The target is a bacterial VOC family protein.

Target sequence: MSNVSIYLNFMGNAEEAFNYYKKVFKSDFSAPILRMKDIPTQPGMPQLSDAELNKVMHVALPILGGTEIMATDLLESMGHQLIVGNNITISLNPDTKQEADRLYNELAMDGTKNVPPHDEFWGYWGTCKDQFGTQWMFNVSIPTYKK

Starting binder sequence: SMDMKKRELAYEVDWKAKSKRQAKRIARRKALKRFRPVKDIRFRNLPTWGLGRLSLAQASFRIGGYQYFALLFINEDKKGKLSASLVVYKVKLN

Computed backbone of the complex, before any changes:
Amino acid sequence: MSNVSIYLNFMGNAEEAFNYYKKVFKSDFSAPILRMKDIPTQPGMPQLSDAELNKVMHVALPILGGTEIMATDLLESMGHQLIVGNNITISLNPDTKQEADRLYNELAMDGTKNVPPHDEFWGYWGTCKDQFGTQWMFNVSIPTYKK
Amino acid sequence: SMDMKKRELAYEVDWKAKSKRQAKRIARRKALKRFRPVKDIRFRNLPTWGLGRLSLAQASFRIGGYQYFALLFINEDKKGKLSASLVVYKVKLN
């Protein structure tokens, strides 16, 4: 089955972010966190510091509908730079307004509240940016006619 | 929930491969033979973000009260020769 996943980049705090997301989304990682130190030494790789060896190589968390969010920590020693932009938002489509409110309250708590979920003509809608810079949108669709 | 510190090595094997595709095919065959109740094991590539000439793939499956995760490491040396290592861990589910 074809699917889509979202891969996020962090600069050293992916584990903190994903432990937070695990609690928000009431889920569990699909495997133990894979760290840089778990990777066999490779030719051409710079010697990583002890701090870098503990950073996240890969973490994956299933969220709404079984869609996975994933992450890695970028490494300054590899010349990586993190630029957090505003052009991507992860759309969450919970089943109820109550769940949309809960997710919004948890994700916006130490971030930017933007627009609390409220009734719009297309649905119950809101948006926030969390404390790690990830942008979220919440939409509960207008109920379709039954039968 | 899974605890990294309580993981146990369940299987480990190394071999030389002709290509990354062959390495994944062989890894799946070896894992299916070793963990017979499982009907399908599919490896998903993970990004390595330029960590040397490493390719990394992961598969997961459950048997009984354990979650298994298989890591396939494929290293390409300077001459283009591929070494493959399959390491499978299990973690007890709570």

All structures here are models, and the effects on binding are computed estimates that no experiment has checked.

## Candidate 1: R44F

Binder loop residue R44 forms a salt bridge with target E68. R44F is predicted to be neutral, and the starting design remains the template, the best design so far. Phenylalanine finds no steady partner, which suggests the salt bridge contributes little.

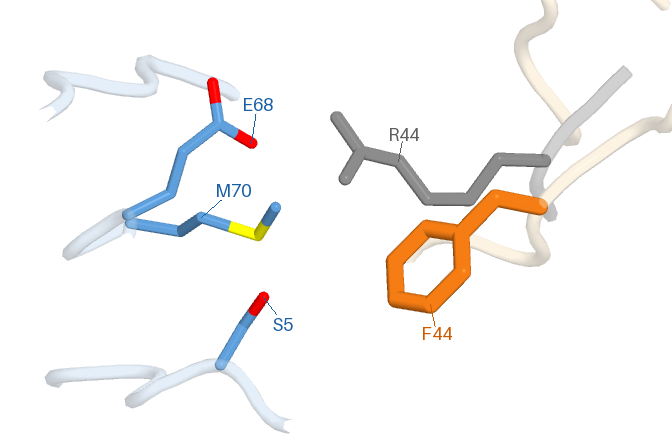
R44F near target S5, E68 and M70, with the old side chain in gray, the new one in orange and target residues in blue. Here and below, any dashes link polar atoms that lie close in one sampled model; the text follows the consensus of the predictions, so the two can differ.

## Candidate 2: E12R

E12, in the binder's first strand, has no steady target contact. The predicted effect of E12R is positive, and this becomes the template. Arginine only grazes target P40, while the pose shifts and binder R44 loses its salt bridge. Removing a negative charge may help against this acidic target.

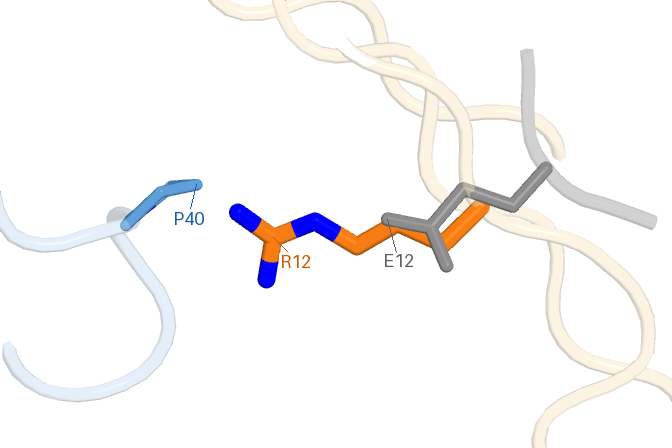
E12R beside target P40.

## Candidate 3: L51F

Binder loop residue L51 rests against target L48 and M78. L51F makes no appreciable difference to predicted binding and is not kept. The ring reaches target M36, M57, L75 and M78, but binder L54 and N75 lose contact with target M45, so gains and losses may cancel.

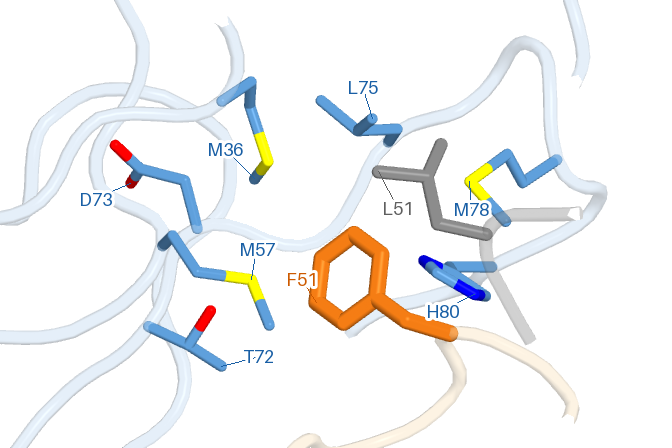
L51F with nearby target residues, including M36, M57, L75 and M78.

## Candidate 4: R12L

The template's R12 brushes target P40. R12L is predicted to be neutral, so arginine stays. Leucine does about as well without a steady contact, suggesting that the earlier gain came mainly from removing glutamate.

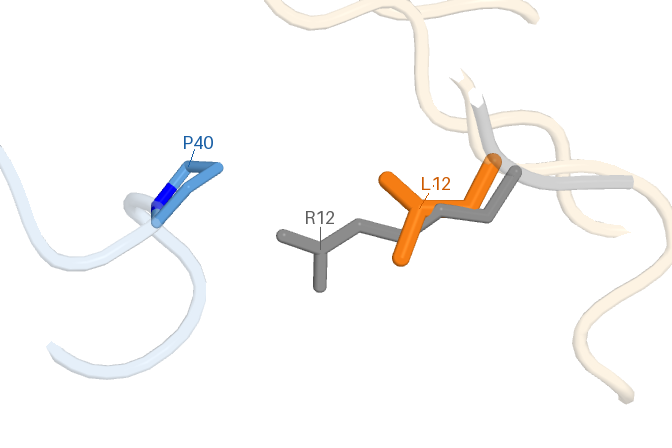
R12L beside target P40.

## Candidate 5: R7Y

Binder loop residue R7 lies against target P32 and forms a salt bridge with D38. For R7Y, the predicted effect is negative. Tyrosine keeps the P32 contact but cannot supply the charge pairing, a likely cause of the decline. The pose also shifts.

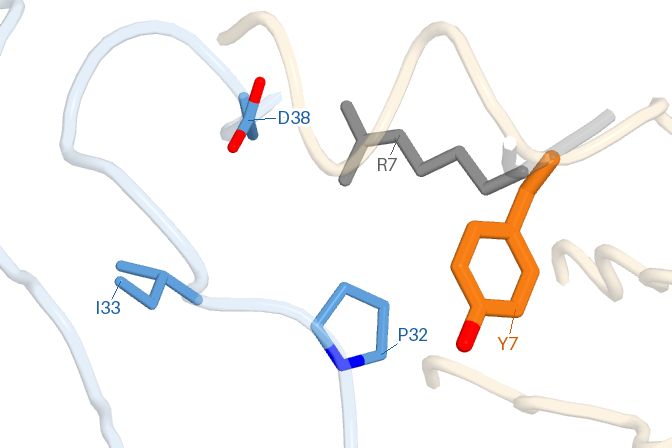
R7Y with target P32, I33 and D38.

## Candidate 6: L54W

L54, in the binder's second strand, contacts target I39 and M45. L54W is predicted to be deleterious. Tryptophan retains both partners and adds M57, but binder N75 loses its hold on target P43 and M45. The bulky ring may disturb the fit of that target loop.

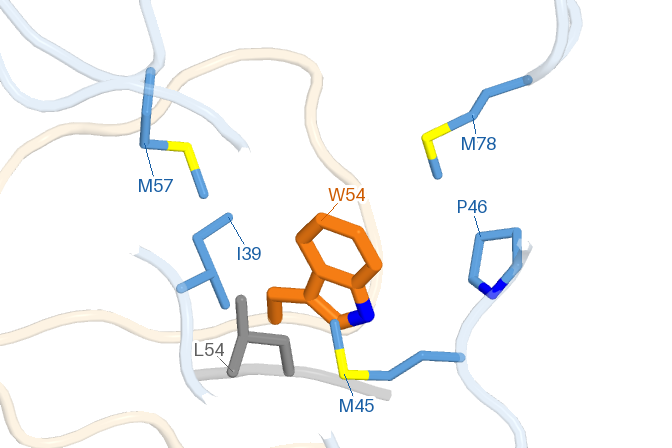
L54W among target I39, M45, P46, M57 and M78.

## Candidate 7: G52A

Binder loop residue G52 sits at the fringe of target P46 and M78. Predicted binding is essentially unchanged by G52A, and glycine stays. Alanine makes no steady contact, so its methyl group seems tolerated but unused.

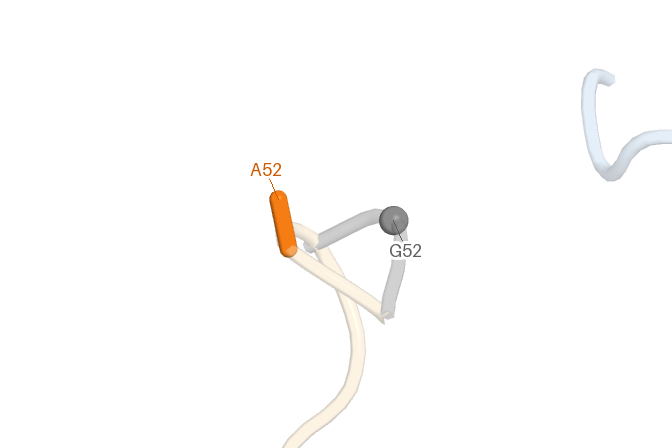
G52A, with the old binder laid onto the new pose and no target residue close enough to draw.

## Candidate 8: F73Y

In the binder's third strand, F73 lies against target D38, I39 and P40. F73Y has a negative predicted effect. Tyrosine still meets I39 and P40 and hydrogen-bonds to the D38 backbone, but the pose shifts and binder R7 and L54 lose contacts. Accommodating the hydroxyl may cost more than its bond returns.

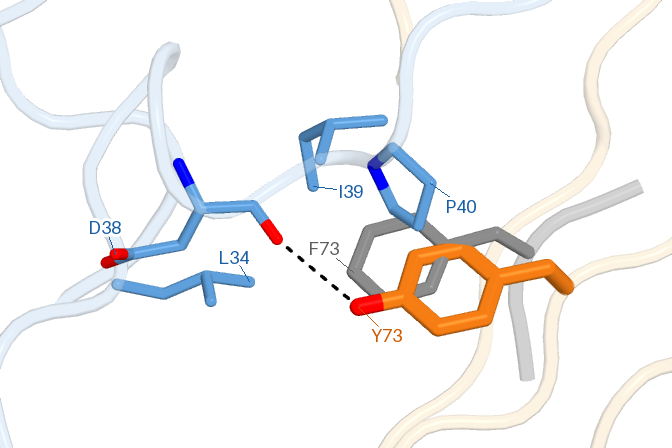
F73Y with target L34, D38, I39 and P40.

## Candidate 9: F69P

F69, also in the binder's third strand, covers target S30, A31 and P32. F69P is predicted to be strongly deleterious. Proline reaches only P32, and binder N75 loses its contacts with target P43 and M45. Besides removing the aromatic surface, proline probably distorts the strand, since it lacks a backbone NH.

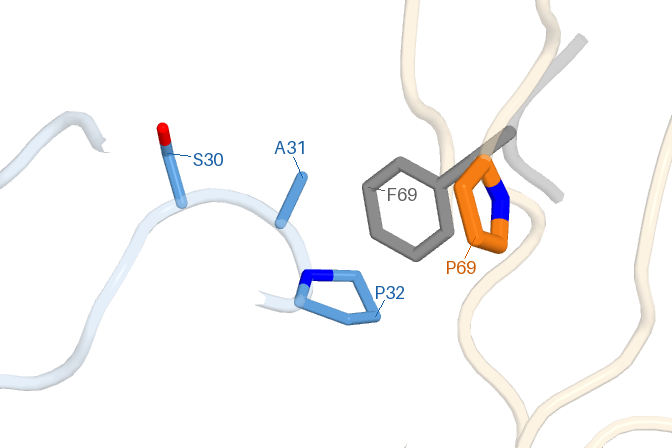
F69P against target S30, A31 and P32.

## Candidate 10: W49F

Binder loop residue W49 contacts target N9, T72 and L74, with a backbone hydrogen bond to H80. W49F is predicted to be beneficial and joins E12R in the template. Phenylalanine settles against target Y7 and T72, where a smaller side chain may fit more comfortably.

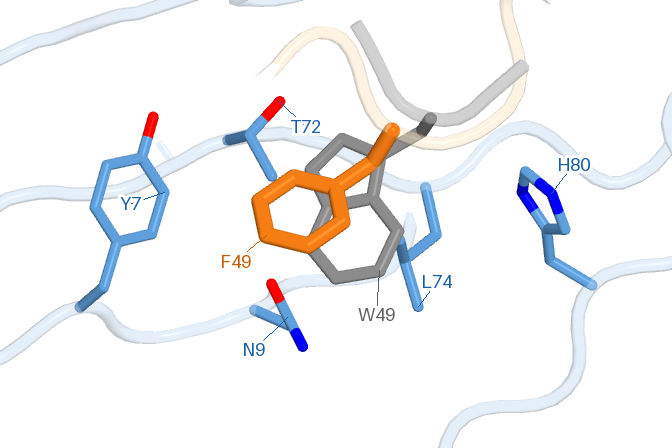
W49F among target Y7, N9, T72, L74 and H80.

## Candidate 11: P47R

P47, in the same binder loop, rests on target Y7. The predicted effect of P47R is negative. Arginine only skims target Y7, M57 and T72, while binder T48 loses M57 and F49 loses Y7. Proline's rigidity probably helps position these neighbors.

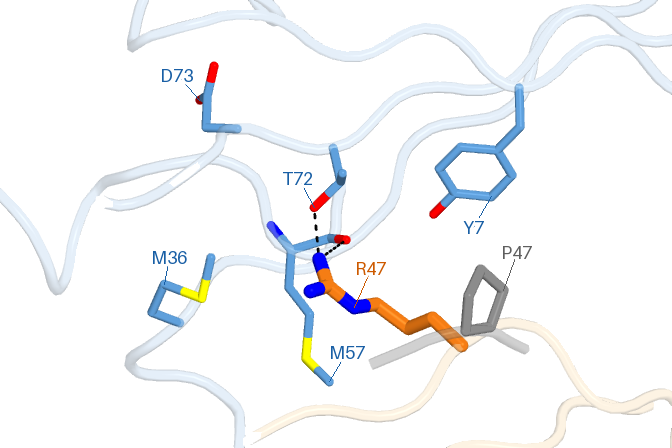
P47R with nearby target residues, including Y7, M57 and T72.

## Candidate 12: F49V

The template's F49 touches target Y7 and T72. F49V comes out neutral in the prediction, and phenylalanine is retained. Valine keeps only T72, so this position appears to need a hydrophobic group smaller than tryptophan, though not necessarily a ring.

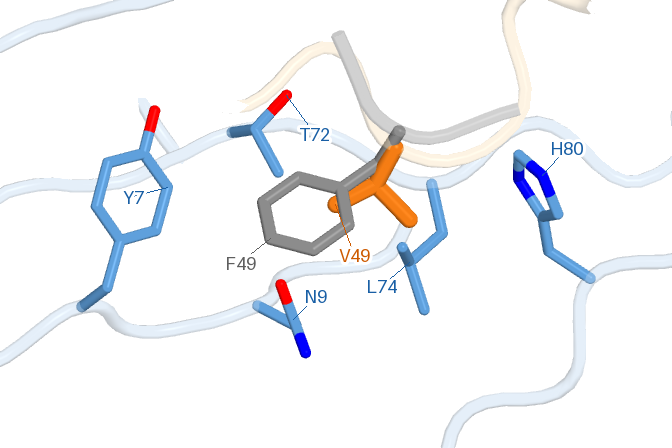
F49V among target Y7, N9, T72, L74 and H80.

## Candidate 13: Y89W

Y89, in the binder's fourth strand, makes only glancing contact with target D38. With Y89W the predicted effect is positive, and the substitution enters the template. Tryptophan lies against target P32, L34 and D38, and binder L51 gains contact with target M78. The larger ring likely covers nonpolar surface that tyrosine could not reach.

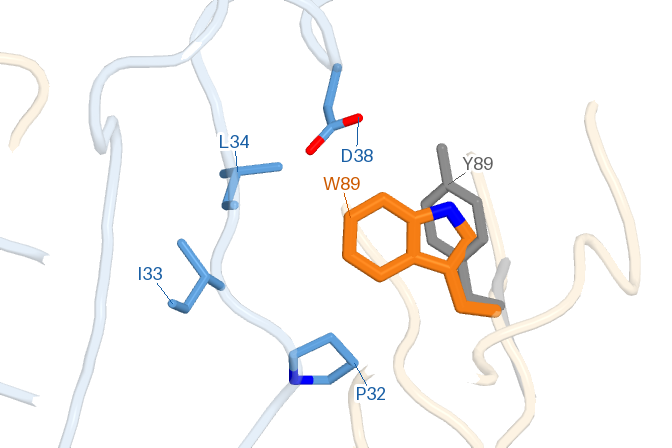
Y89W with target P32, I33, L34 and D38.

## Candidate 14: V91M

Further along that binder strand, V91 lightly touches target P32. V91M is predicted to be highly deleterious. Methionine makes fuller contact with P32, but binder R7 loses a hydrogen bond to the target I33 backbone. Crowding around P32 is plausible, though the contacts do not explain so large a drop.

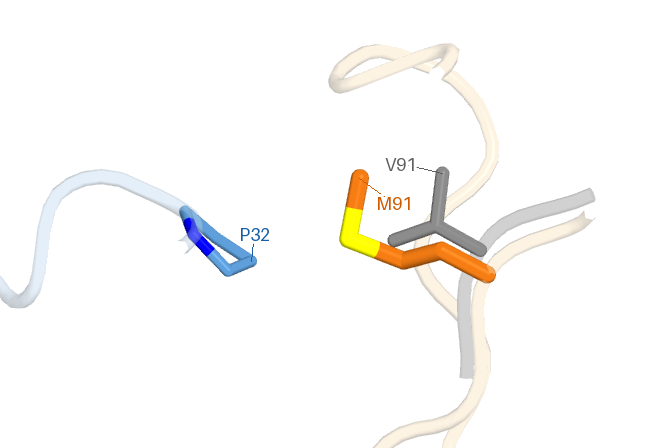
V91M beside target P32.

## Candidate 15: Q58E

Q58, in the binder's second strand, grazes target A31 and H58. The predicted effect of Q58E is negligible, and the template is unchanged. Glutamate makes no steady contact, so the position is probably too peripheral for the charge to matter.

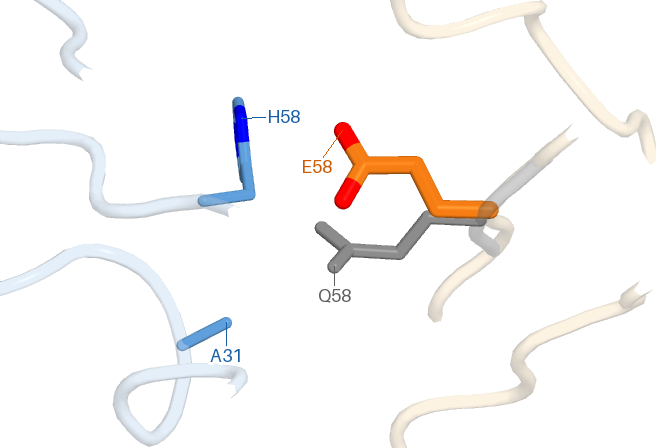
Q58E near target A31 and H58.

## Candidate 16: N75K

N75, in the binder's third strand, contacts target Q42 and M45 and hydrogen-bonds to the P43 backbone. N75K has a large negative predicted effect. Lysine touches only P43, without the hydrogen bond, and binder R7 and R12 also lose contacts. The short amide likely secures this target loop in a way that a long, charged chain cannot.

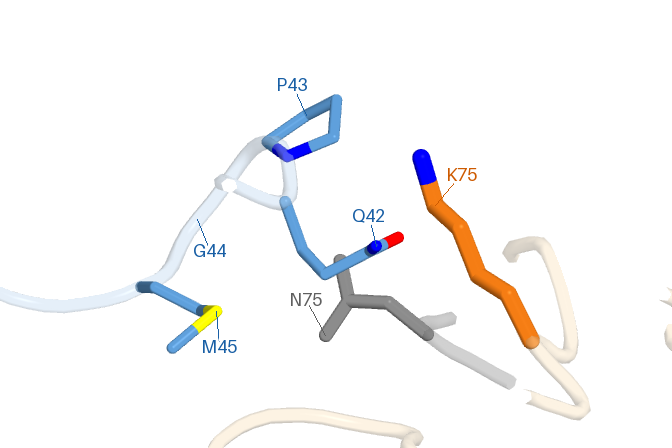
N75K beside target Q42, P43, G44 and M45.

## Candidate 17: L54M

In the current template, L54 sits against target I39. L54M is predicted to be severely deleterious. Methionine loses I39 and merely brushes Q42 and M57, while binder R7 and N75 lose their hydrogen bonds to the target backbone. Together with L54W, this suggests that the site depends on leucine's compact, branched shape.

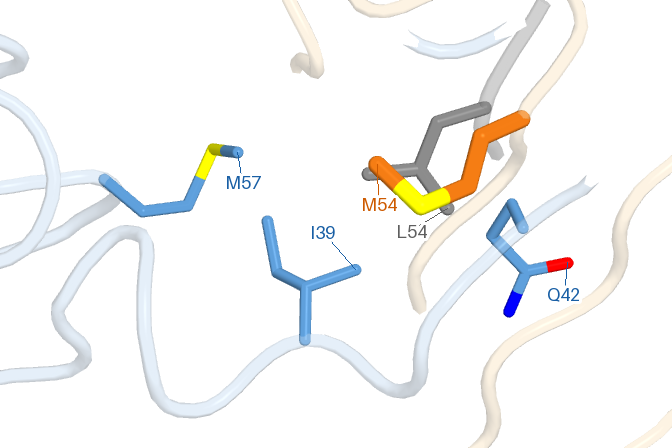
L54M with target I39, Q42 and M57.

## Final design

The best design carries E12R+W49F+Y89W. Its predicted binding is far better than that of the starting design, and its interface is modeled with confidence.

Final binder sequence: SMDMKKRELAYRVDWKAKSKRQAKRIARRKALKRFRPVKDIRFRNLPTFGLGRLSLAQASFRIGGYQYFALLFINEDKKGKLSASLVVWKVKLN

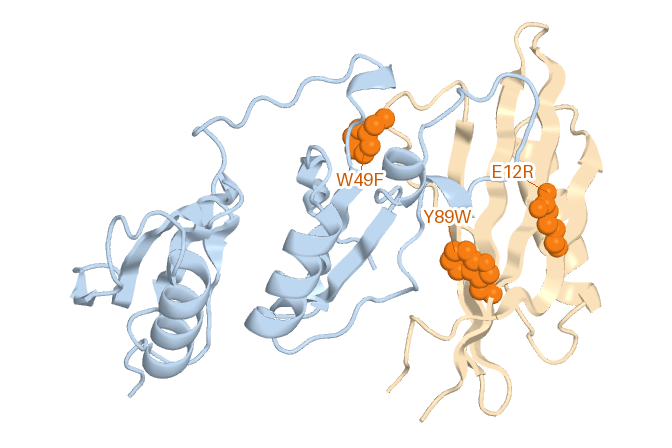
The final complex, with the target in pale blue, the binder in pale orange and the side chains that differ from the start as orange spheres.

## What the target wants

The predictions favor close, mostly hydrophobic coverage of the target's loop from A31 to M45. Aromatic rings suit binder positions 69, over target A31 and P32, and 73, over I39 and P40. Tryptophan suits position 89, over P32, L34 and D38, and leucine suits position 54, against I39. The favored polar anchors are binder R7, which pairs with target D38 and the I33 backbone, and binder N75, which bonds to the P43 backbone.

At the patch around target Y7 and T72, the models favor proline at binder position 47 and a moderately sized hydrophobic residue at 49. At position 12, arginine or leucine is preferred to glutamate. Binder positions 44, 51, 52 and 58 tolerate the substitutions tried.

The predictions argue against proline in the strand at 69, an added hydroxyl at 73, longer or bulkier side chains at 54 and 91, and giving up R7, P47 or N75. Extra contact at a single position is a poor guide, since it often comes with losses elsewhere in the modeled interface.